Client: A methionine on one of the target's helices sits in the middle of this site, surrounded by binder side chains. The target is a bacterial EndoU nuclease domain-containing protein from Corynebacterium, and the binder is a 67-residue minibinder.

Target sequence: MPDPAVWGACPQDGAKDIGKVIRTWHGGPYGPPENQLGAGDITLKCGTENVGFRHIVNRHGPQWQTLADIEGRDWRDIADMALTKNITNPDQTAPQDGGKWCVSSEIYLVNKDSGEVVKTKRTRTILTDKHEVLTTFPTDDGCN

Starting binder: MLEIKYLTLKSDKPLTPEEVKELIKEGEKELKKRGFSDKDLKDVNVILFRNKEGGWDMMFYVKRERR

Predicted structure:
């Protein structure tokens, strides 16, 4: 039996469980005291095609799976590692319109047997002013 | 149950493959101390990243055996 994914399940019916939380982190604050997203629990929800898990899978799932295939893994495991790094210990942060925040990190995938770095990739996560993950994806650009 | 574990080794230089393997070995030893079995560690994921102090951290992404 395969190990379960780290994230909870979302029904295929996109009208159901829009607000269902499938993963939580603690993160922040991001930014200076006068203009920041405060510290707190940050959630990934099932969401819609515009925000959350459903947005990520529809817009970025293939990008994540390409990266995950280097290690022979489920894309959600690689995405969860990237989200965890970006939320708890980003190497770049920047505000976005509408109270959103970009958090980003560069990660190095390694072959465990050889010790070689097989891929270097930056990832970007966008958080809403409600402490929800809007999206996350691999990219070559940081938050700027 | 699913747990993520960070290990930090300080280095101001790019890590050699041997140093990366040593970090992996240390992390797996630490995870065993925390109760992860050899079965749990068989399928662990690892990534490296730069930390704020200019060194290297390794994230170990490991799923714990079902009860």
């Amino acid at each position: 039996m395969p190990d379960p994914a780290v994230w909870g399940a979302c029904p295929q019916d996109g009208a159901k469980d829009i607000g269902k939380v499938i993963r939580t982190w603690h993160g922040g604050p991001y930014g200076p005291p006068e203009n920041q997203l405060g510290a707190g629990d940050i959630t990934l929800k099932c969401g819609t095609e515009n925000v959350g898990f459903r947005h990520i899978v529809n817009r970025h799932g293939p990008q994540w799976q390409t990266l995950a295939d280097i290690e022979g893994r489920d894309w959600r495991d690689i995405a969860d590692m990237a989200l965890t790094k970006n939320i708890t210990n980003p190497d770049q942060t920047a505000p976005q319109d509408g109270g959103k925040w970009c958090v980003s990190s560069e990660i190095y995938l390694v072959n465990k047997d050889s010790g070689e770095v097989v891929k270097t990739k930056r990832t970007r996560t966008i958080l809403t002013d409600k402490h929800e993950v809007l999206t996350t994806f691999p990219t070559d650009d940081g938050c700027n | 149950m699913l747990e993520i574990k960070y290990l930090t080794l300080k280095s101001d230089k790019p890590l050699t493959p041997e140093e990366v393997k040593e970090l992996i070995k240390e992390g797996e030893k630490e995870l065993k101390k925390r109760g992860f079995s050899d079965k749990d560690l068989k399928d662990v994921n690892v990534i490296l990243f730069r930390n704020k102090e200019g060194g290297w951290d390794m994230m170990f992404y490991v799923k714990r055996e079902r009860r």

Consultant: That is target M81. The binder's strands cover its helix and pair with the target strand carrying Y108 and V110, while the binder's first helix meets the target loop around K112 and G115. All structures and binding effects here are computed, not measured.

Client: Is K21P a neutral change as far as binding goes?

Consultant: No, it's predicted to be detrimental. K21, in the binder's first helix, rests against target S114 and G115. Proline only grazes them, binder P17 comes off target G115 and E116, and binder L2 leaves target V6. Proline lacks a backbone NH, so it may distort the helix. The starting design remains the current lead.

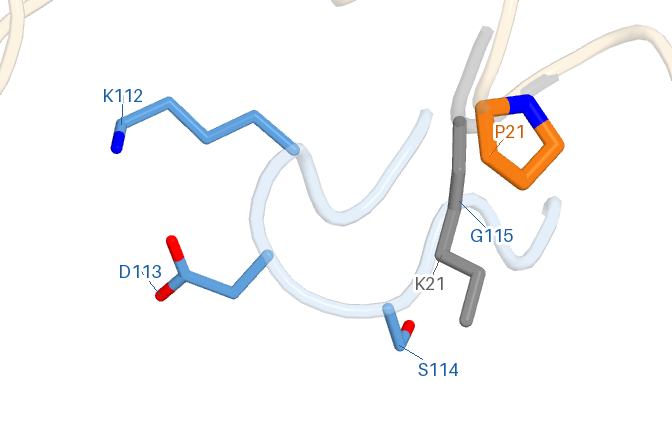
K21P, with the old side chain in gray, the new one in orange and target K112, D113, S114 and G115 in blue. The close-ups each come from a single predicted structure, whose polar contacts are dashed; the text follows the consensus of the predictions, so the two can differ.

Client: Pick the right word for the V46I variant's binding: stronger or weaker?

Consultant: Stronger, by prediction. On the binder's second strand, valine and isoleucine both lie against target V110, so the contacts don't explain the gain. Isoleucine keeps the branching that suits a strand, and its extra carbon may fill the space better. This variant becomes the current lead.

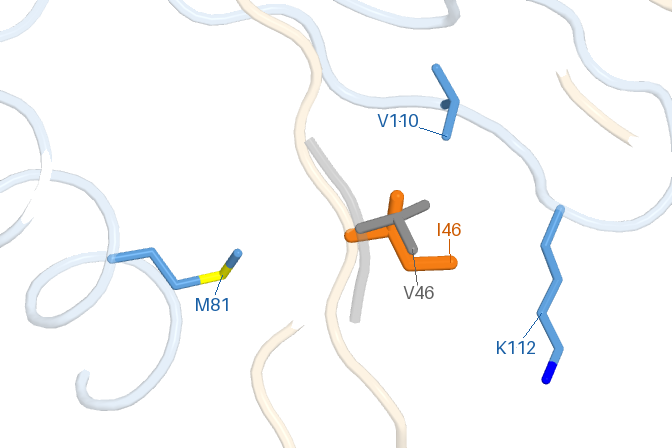
V46I beside target M81, V110 and K112.

Client: Is Y6L/I46V/F49D expected to be affinity-enhancing or affinity-reducing?

Consultant: Expected to be sharply reducing. In the current lead, Y6 on the first strand hydrogen-bonds to target D80 and T84 and covers M81, while second-strand I46 and F49 meet target V110 and K85, respectively. The variant can't be placed reliably on the target, so its contacts are unknown. Losing two aromatic rings is a plausible cause, but no single substitution can take the blame, and none is kept.

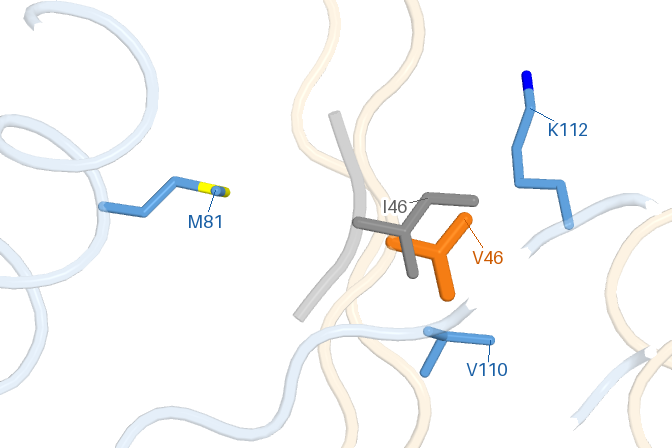
The I46V substitution, with target M81, V110 and K112.

Client: Does V20S leave the binder's affinity intact?

Consultant: Yes, predicted affinity is intact. Serine sits against target G115 just as valine does, which suggests that this first-helix position needn't be hydrophobic. Contacts appear elsewhere, including a backbone hydrogen bond between binder I46 and target V110, but bring no clear benefit. V20 stays.

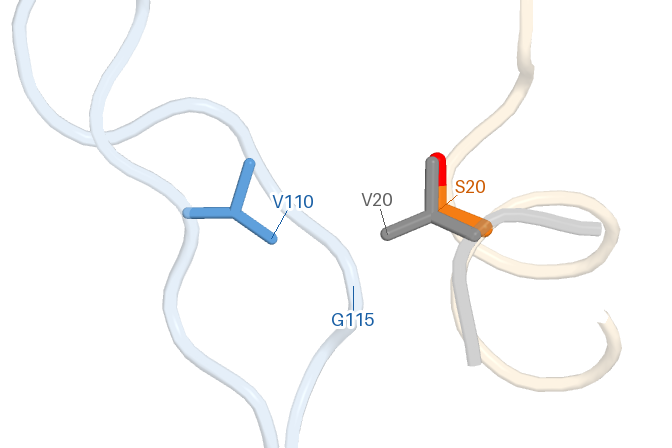
V20S near target V110 and G115.

Client: Would V44S/R50P/E65L disrupt binding to the target?

Consultant: No, it enhances modelled binding. In a binder loop, V44 has a backbone hydrogen bond to target R73, whereas S44 bonds to target K112 through both backbone and hydroxyl. On the second strand, R50 hardly reaches target Y108, but proline settles against it. Third-strand position 65 has no lasting contact before or after. Binder I46 also gains contact with target K112, while binder E28 loses its salt bridge to that lysine.

The new hydrogen bonds and the proline's packing could both help, though their effects can't be separated. All three substitutions enter the current lead.

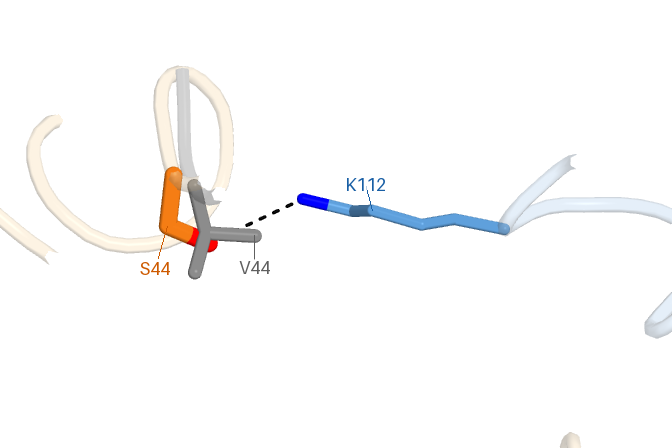
The V44S substitution next to target K112.

Client: Is F49K neutral for binding?

Consultant: No, it's predicted to be highly detrimental. Binder F49 lies against target K85, whose long hydrocarbon stem suits a nonpolar neighbor. Lysine keeps that contact and even forms a salt bridge with target D91, but it puts a positive charge beside K85. The repulsion probably outweighs the new bridge, and F49 is retained.

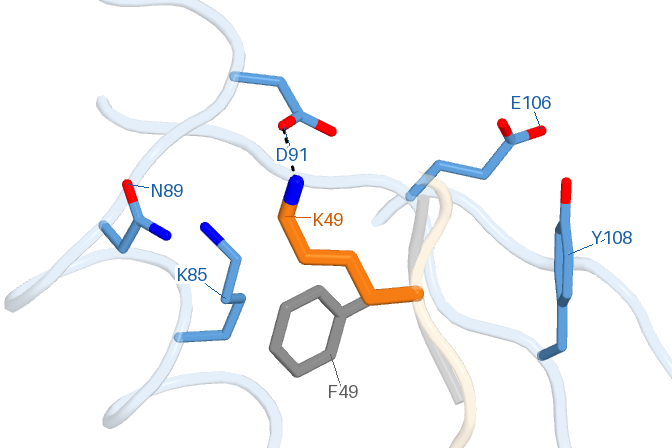
F49K among target K85, N89, D91, E106 and Y108.

Client: Which word fits the Y61M variant's binding, stronger or weaker?

Consultant: Stronger, as computed. Y61, on the binder's third strand, hydrogen-bonds to target D77 and contacts D77, D80 and M81. Methionine gives up that bond and nestles among target V6, D77 and M81. Binder N45 switches its hydrogen bond from target R73 to D77, and binder L2 meets target V6. A flexible, nonpolar chain may fit better here, with N45 taking over the polar role. Y61M joins the current lead.

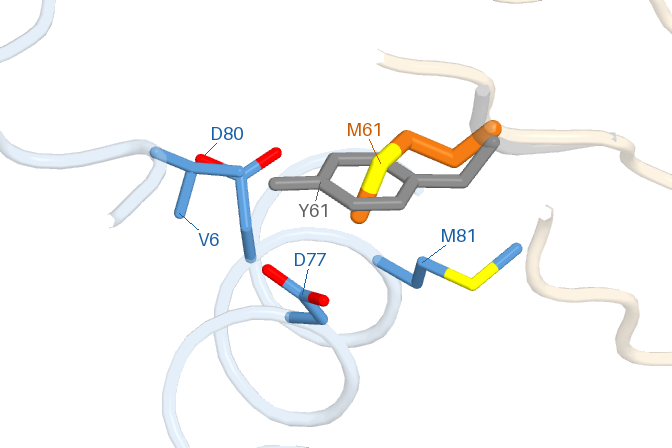
Y61M with target V6, D77, D80 and M81.

Client: Should we expect W56E to enhance affinity or reduce it?

Consultant: It's expected to do neither. The third-strand tryptophan touches target Y108 and V117, and glutamate keeps only Y108. Despite its size, the ring apparently contributes little that is essential. The current lead keeps W56.

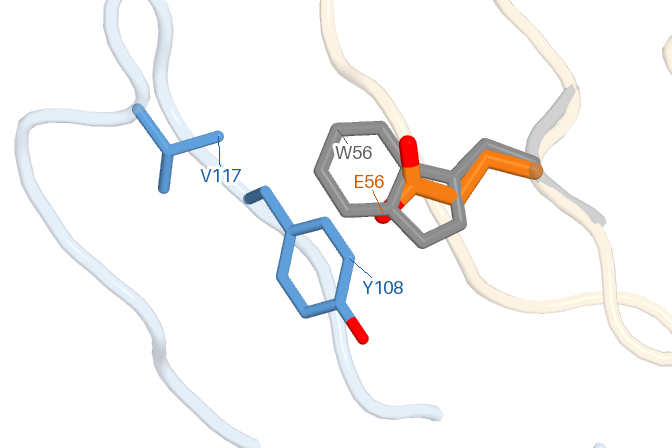
W56E beside target Y108 and V117.

Client: Is affinity preserved with K42Q?

Consultant: Yes, computed affinity holds. K42, in the binder's second helix, only brushes target R73 and K112. Glutamine gains a hydrogen bond to K112, but through its backbone, which any residue could in principle offer. The substitution isn't carried forward.

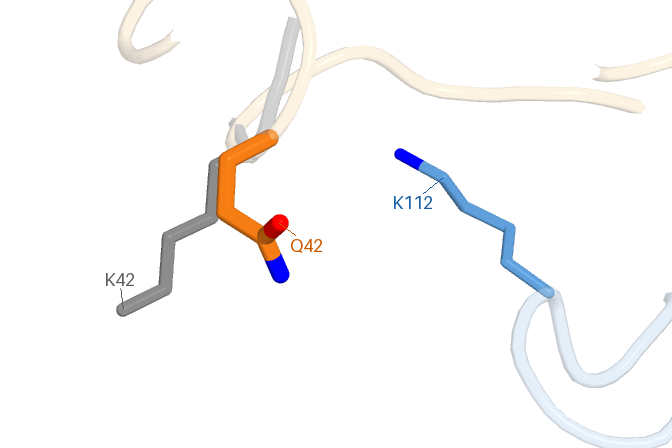
K42Q near target K112.

Client: Would L48V disrupt binding?

Consultant: No, modelled binding looks undisturbed. L48 joins the binder's second strand to the target's strand through a backbone hydrogen bond with Y108, and its side chain leans on target Y108 and V110. Valine preserves all of this, and binder V20 gains contact with target V110. A smaller aliphatic residue seems sufficient but no better, so L48 stays.

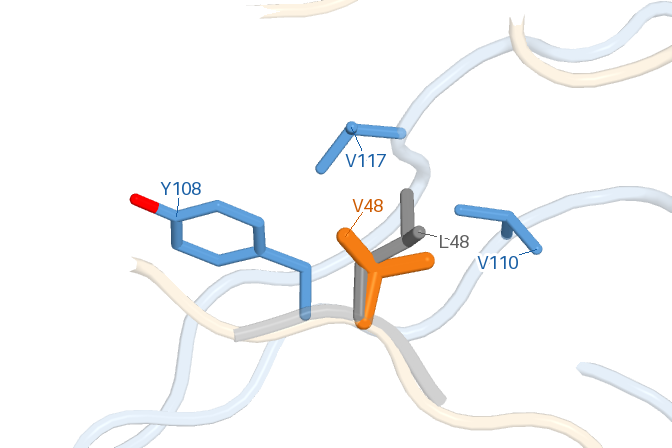
L48V alongside target Y108, V110 and V117.

Client: As far as binding goes, is Y6R a neutral substitution?

Consultant: No, the prediction is a large loss. Binder Y6 lies over target M81 and T84, hydrogen-bonding to the D80 and T84 side chains and the backbone of D80 and M81. Arginine trades that network for a salt bridge with target D80 and comes close to the positive target R23. Lost packing, lost hydrogen bonds and repulsion probably all contribute. Y6 remains in the current lead.

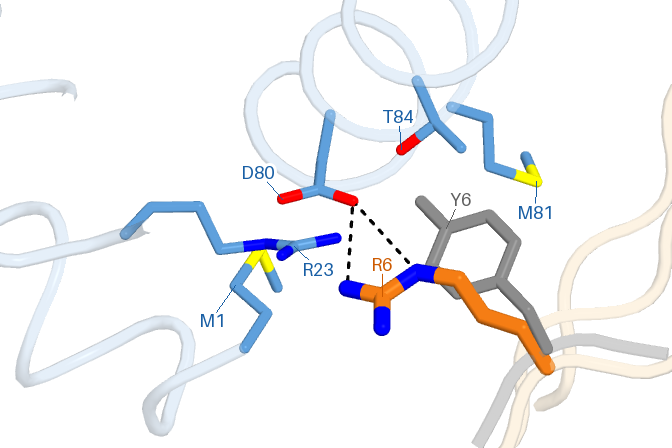
Y6R with target M1, R23, D80, M81 and T84.

Client: Stronger or weaker binding for the K42E variant?

Consultant: Neither; it's predicted to be about equal. Like glutamine, glutamate replaces the lysine's glancing contacts with a backbone hydrogen bond to target K112. Positive, neutral and negative residues all fare alike, so charge appears unimportant at binder position 42. The current lead is unchanged.

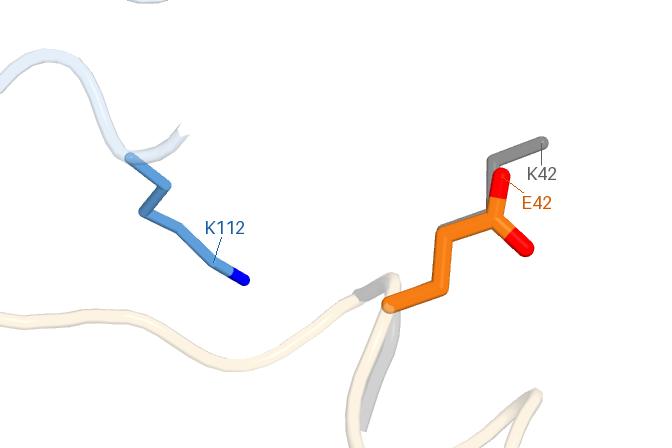
K42E near target K112.

Client: Is S44D expected to raise affinity or lower it?

Consultant: Expected to do neither. In the current lead, S44 has backbone hydrogen bonds to target R73 and K112, plus a side-chain bond to K112. Aspartate keeps the R73 bond and holds K112 through a salt bridge instead. Binder E28 also bridges to that lysine, but binder M59 and L65 lose contact with target K85 and P4, respectively. It looks like an even trade, and S44 stays.

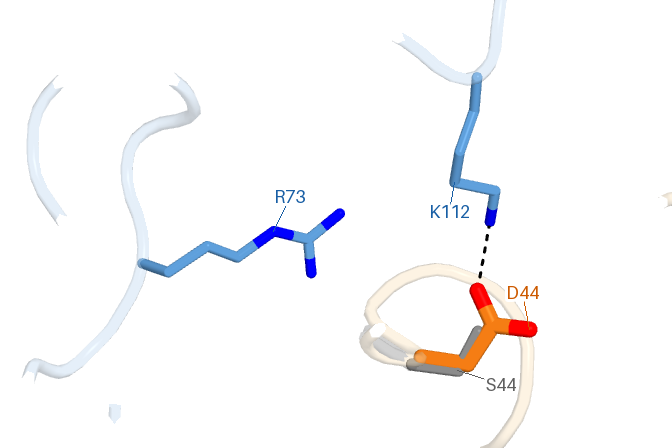
S44D with target R73 and K112.

Client: Does L48F/F49Y/W56H leave affinity intact?

Consultant: No, predicted affinity drops. Binder F48 keeps the backbone bond and packing with target Y108 but loses V110. Y49 still rests on target K85, H56 retains target Y108 but not V117, and binder L65 leaves target P4. Since W56E sheds the V117 contact without apparent cost, suspicion falls more on positions 48 and 49, although this variant can't establish that. None of these substitutions is adopted.

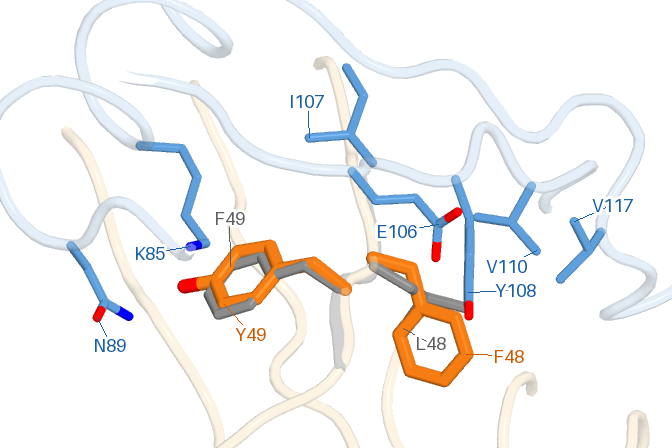
L48F and F49Y amid target K85, N89, E106, I107, Y108, V110 and V117.

Client: Would F49L interfere with binding to the target?

Consultant: No, binding looks undisturbed in the prediction. Leucine keeps the phenylalanine's contact with target K85 and adds I107, while binder P50 picks up target E106. Taken with F49K, this suggests that the position needs nonpolar bulk, which doesn't have to be aromatic. With no clear gain, F49 stays.

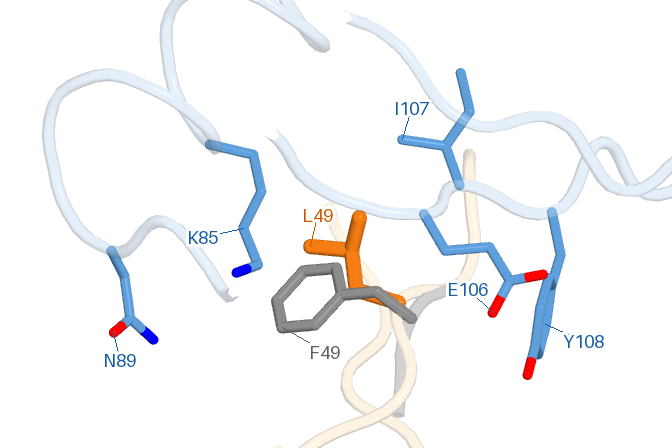
F49L among target K85, N89, E106, I107 and Y108.

Client: Is Y6N/K63N/L65I neutral where binding is concerned?

Consultant: No, it's computed to be detrimental. Binder N6 only skims target T84 and T88, in place of the tyrosine's network. On the third strand, K63 has a salt bridge with target D77, a hydrogen bond to the backbone of target P4 and packing against target V6, whereas N63 scarcely reaches V6. I65 lacks the leucine's steady contact with target P4. Binder N45 also shifts from target D77 back to R73.

All three positions lose contacts, so the cost can't be assigned to one. The current lead stands.

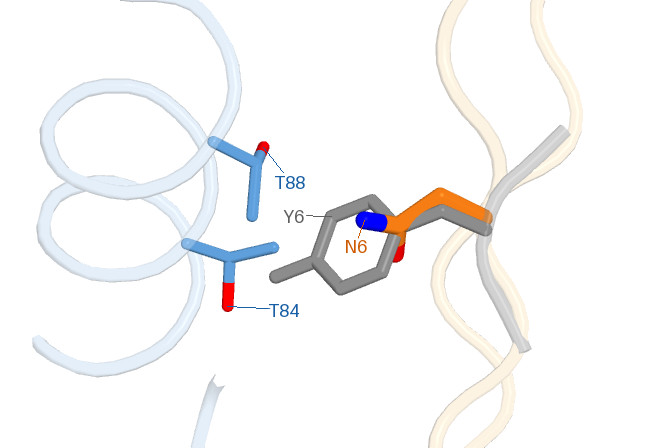
Y6N near target T84 and T88, with the old binder laid onto the new pose.

Client: Pick the word for the K21Y variant's binding: stronger or weaker?

Consultant: Neither; modelled binding is about equal. In the current lead, K21 lies along target D113, S114 and G115. Tyrosine touches only D113, and binder L48 loses target V110. The lysine's contacts with S114 and G115 therefore seem dispensable, which supports the idea that proline's problem is its backbone. K21 is kept.

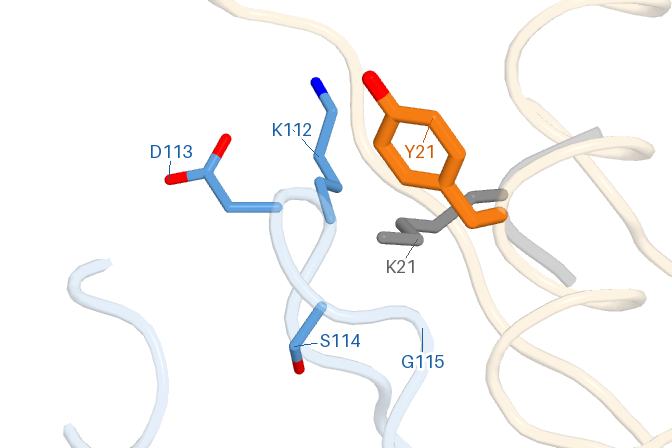
K21Y beside target K112, D113, S114 and G115.

Client: Which design comes out best overall?

Consultant: The one carrying V44S/V46I/R50P/Y61M/E65L. It's predicted to bind far better than the starting design, and its interface is modelled with confidence.

Its sequence is: MLEIKYLTLKSDKPLTPEEVKELIKEGEKELKKRGFSDKDLKDSNIILFPNKEGGWDMMFMVKRLRR

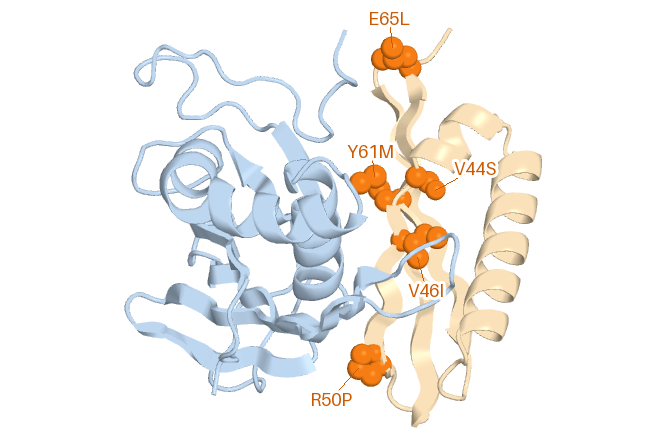
The whole final complex, with the target in pale blue, the binder in pale orange and the side chains that differ from the start as orange spheres.

Client: So what does this target want from a binder?

Consultant: The predictions favor nonpolar cover over target M81, with hydrogen bonds around it. Tyrosine at binder position 6 supplies both, reaching target D80 and T84. Methionine is preferred to tyrosine at 61, alongside binder I47 and M59, whose importance is untested. Binder N45 and K63 provide polar partners for target D77, though neither is varied alone.

Along the target strand, the predictions favor isoleucine over valine at binder position 46, and accept leucine or valine at 48, paired with the backbone of target Y108. Position 49 suits phenylalanine or leucine against target K85. Serine or aspartate at 44 can engage target K112, and proline at 50 fits against target Y108, although S44, P50 and L65 show their benefit only as a group. Binder positions 20, 42 and 56 tolerate the single substitutions tried, as does 21 with tyrosine.

The predictions argue against proline at 21 in the first helix, and against the combinations Y6L/I46V/F49D, L48F/F49Y/W56H and Y6N/K63N/L65I. They strongly disfavor positive charge at binder positions 6 and 49, near target R23 and K85, where even a new salt bridge comes with much weaker predicted binding.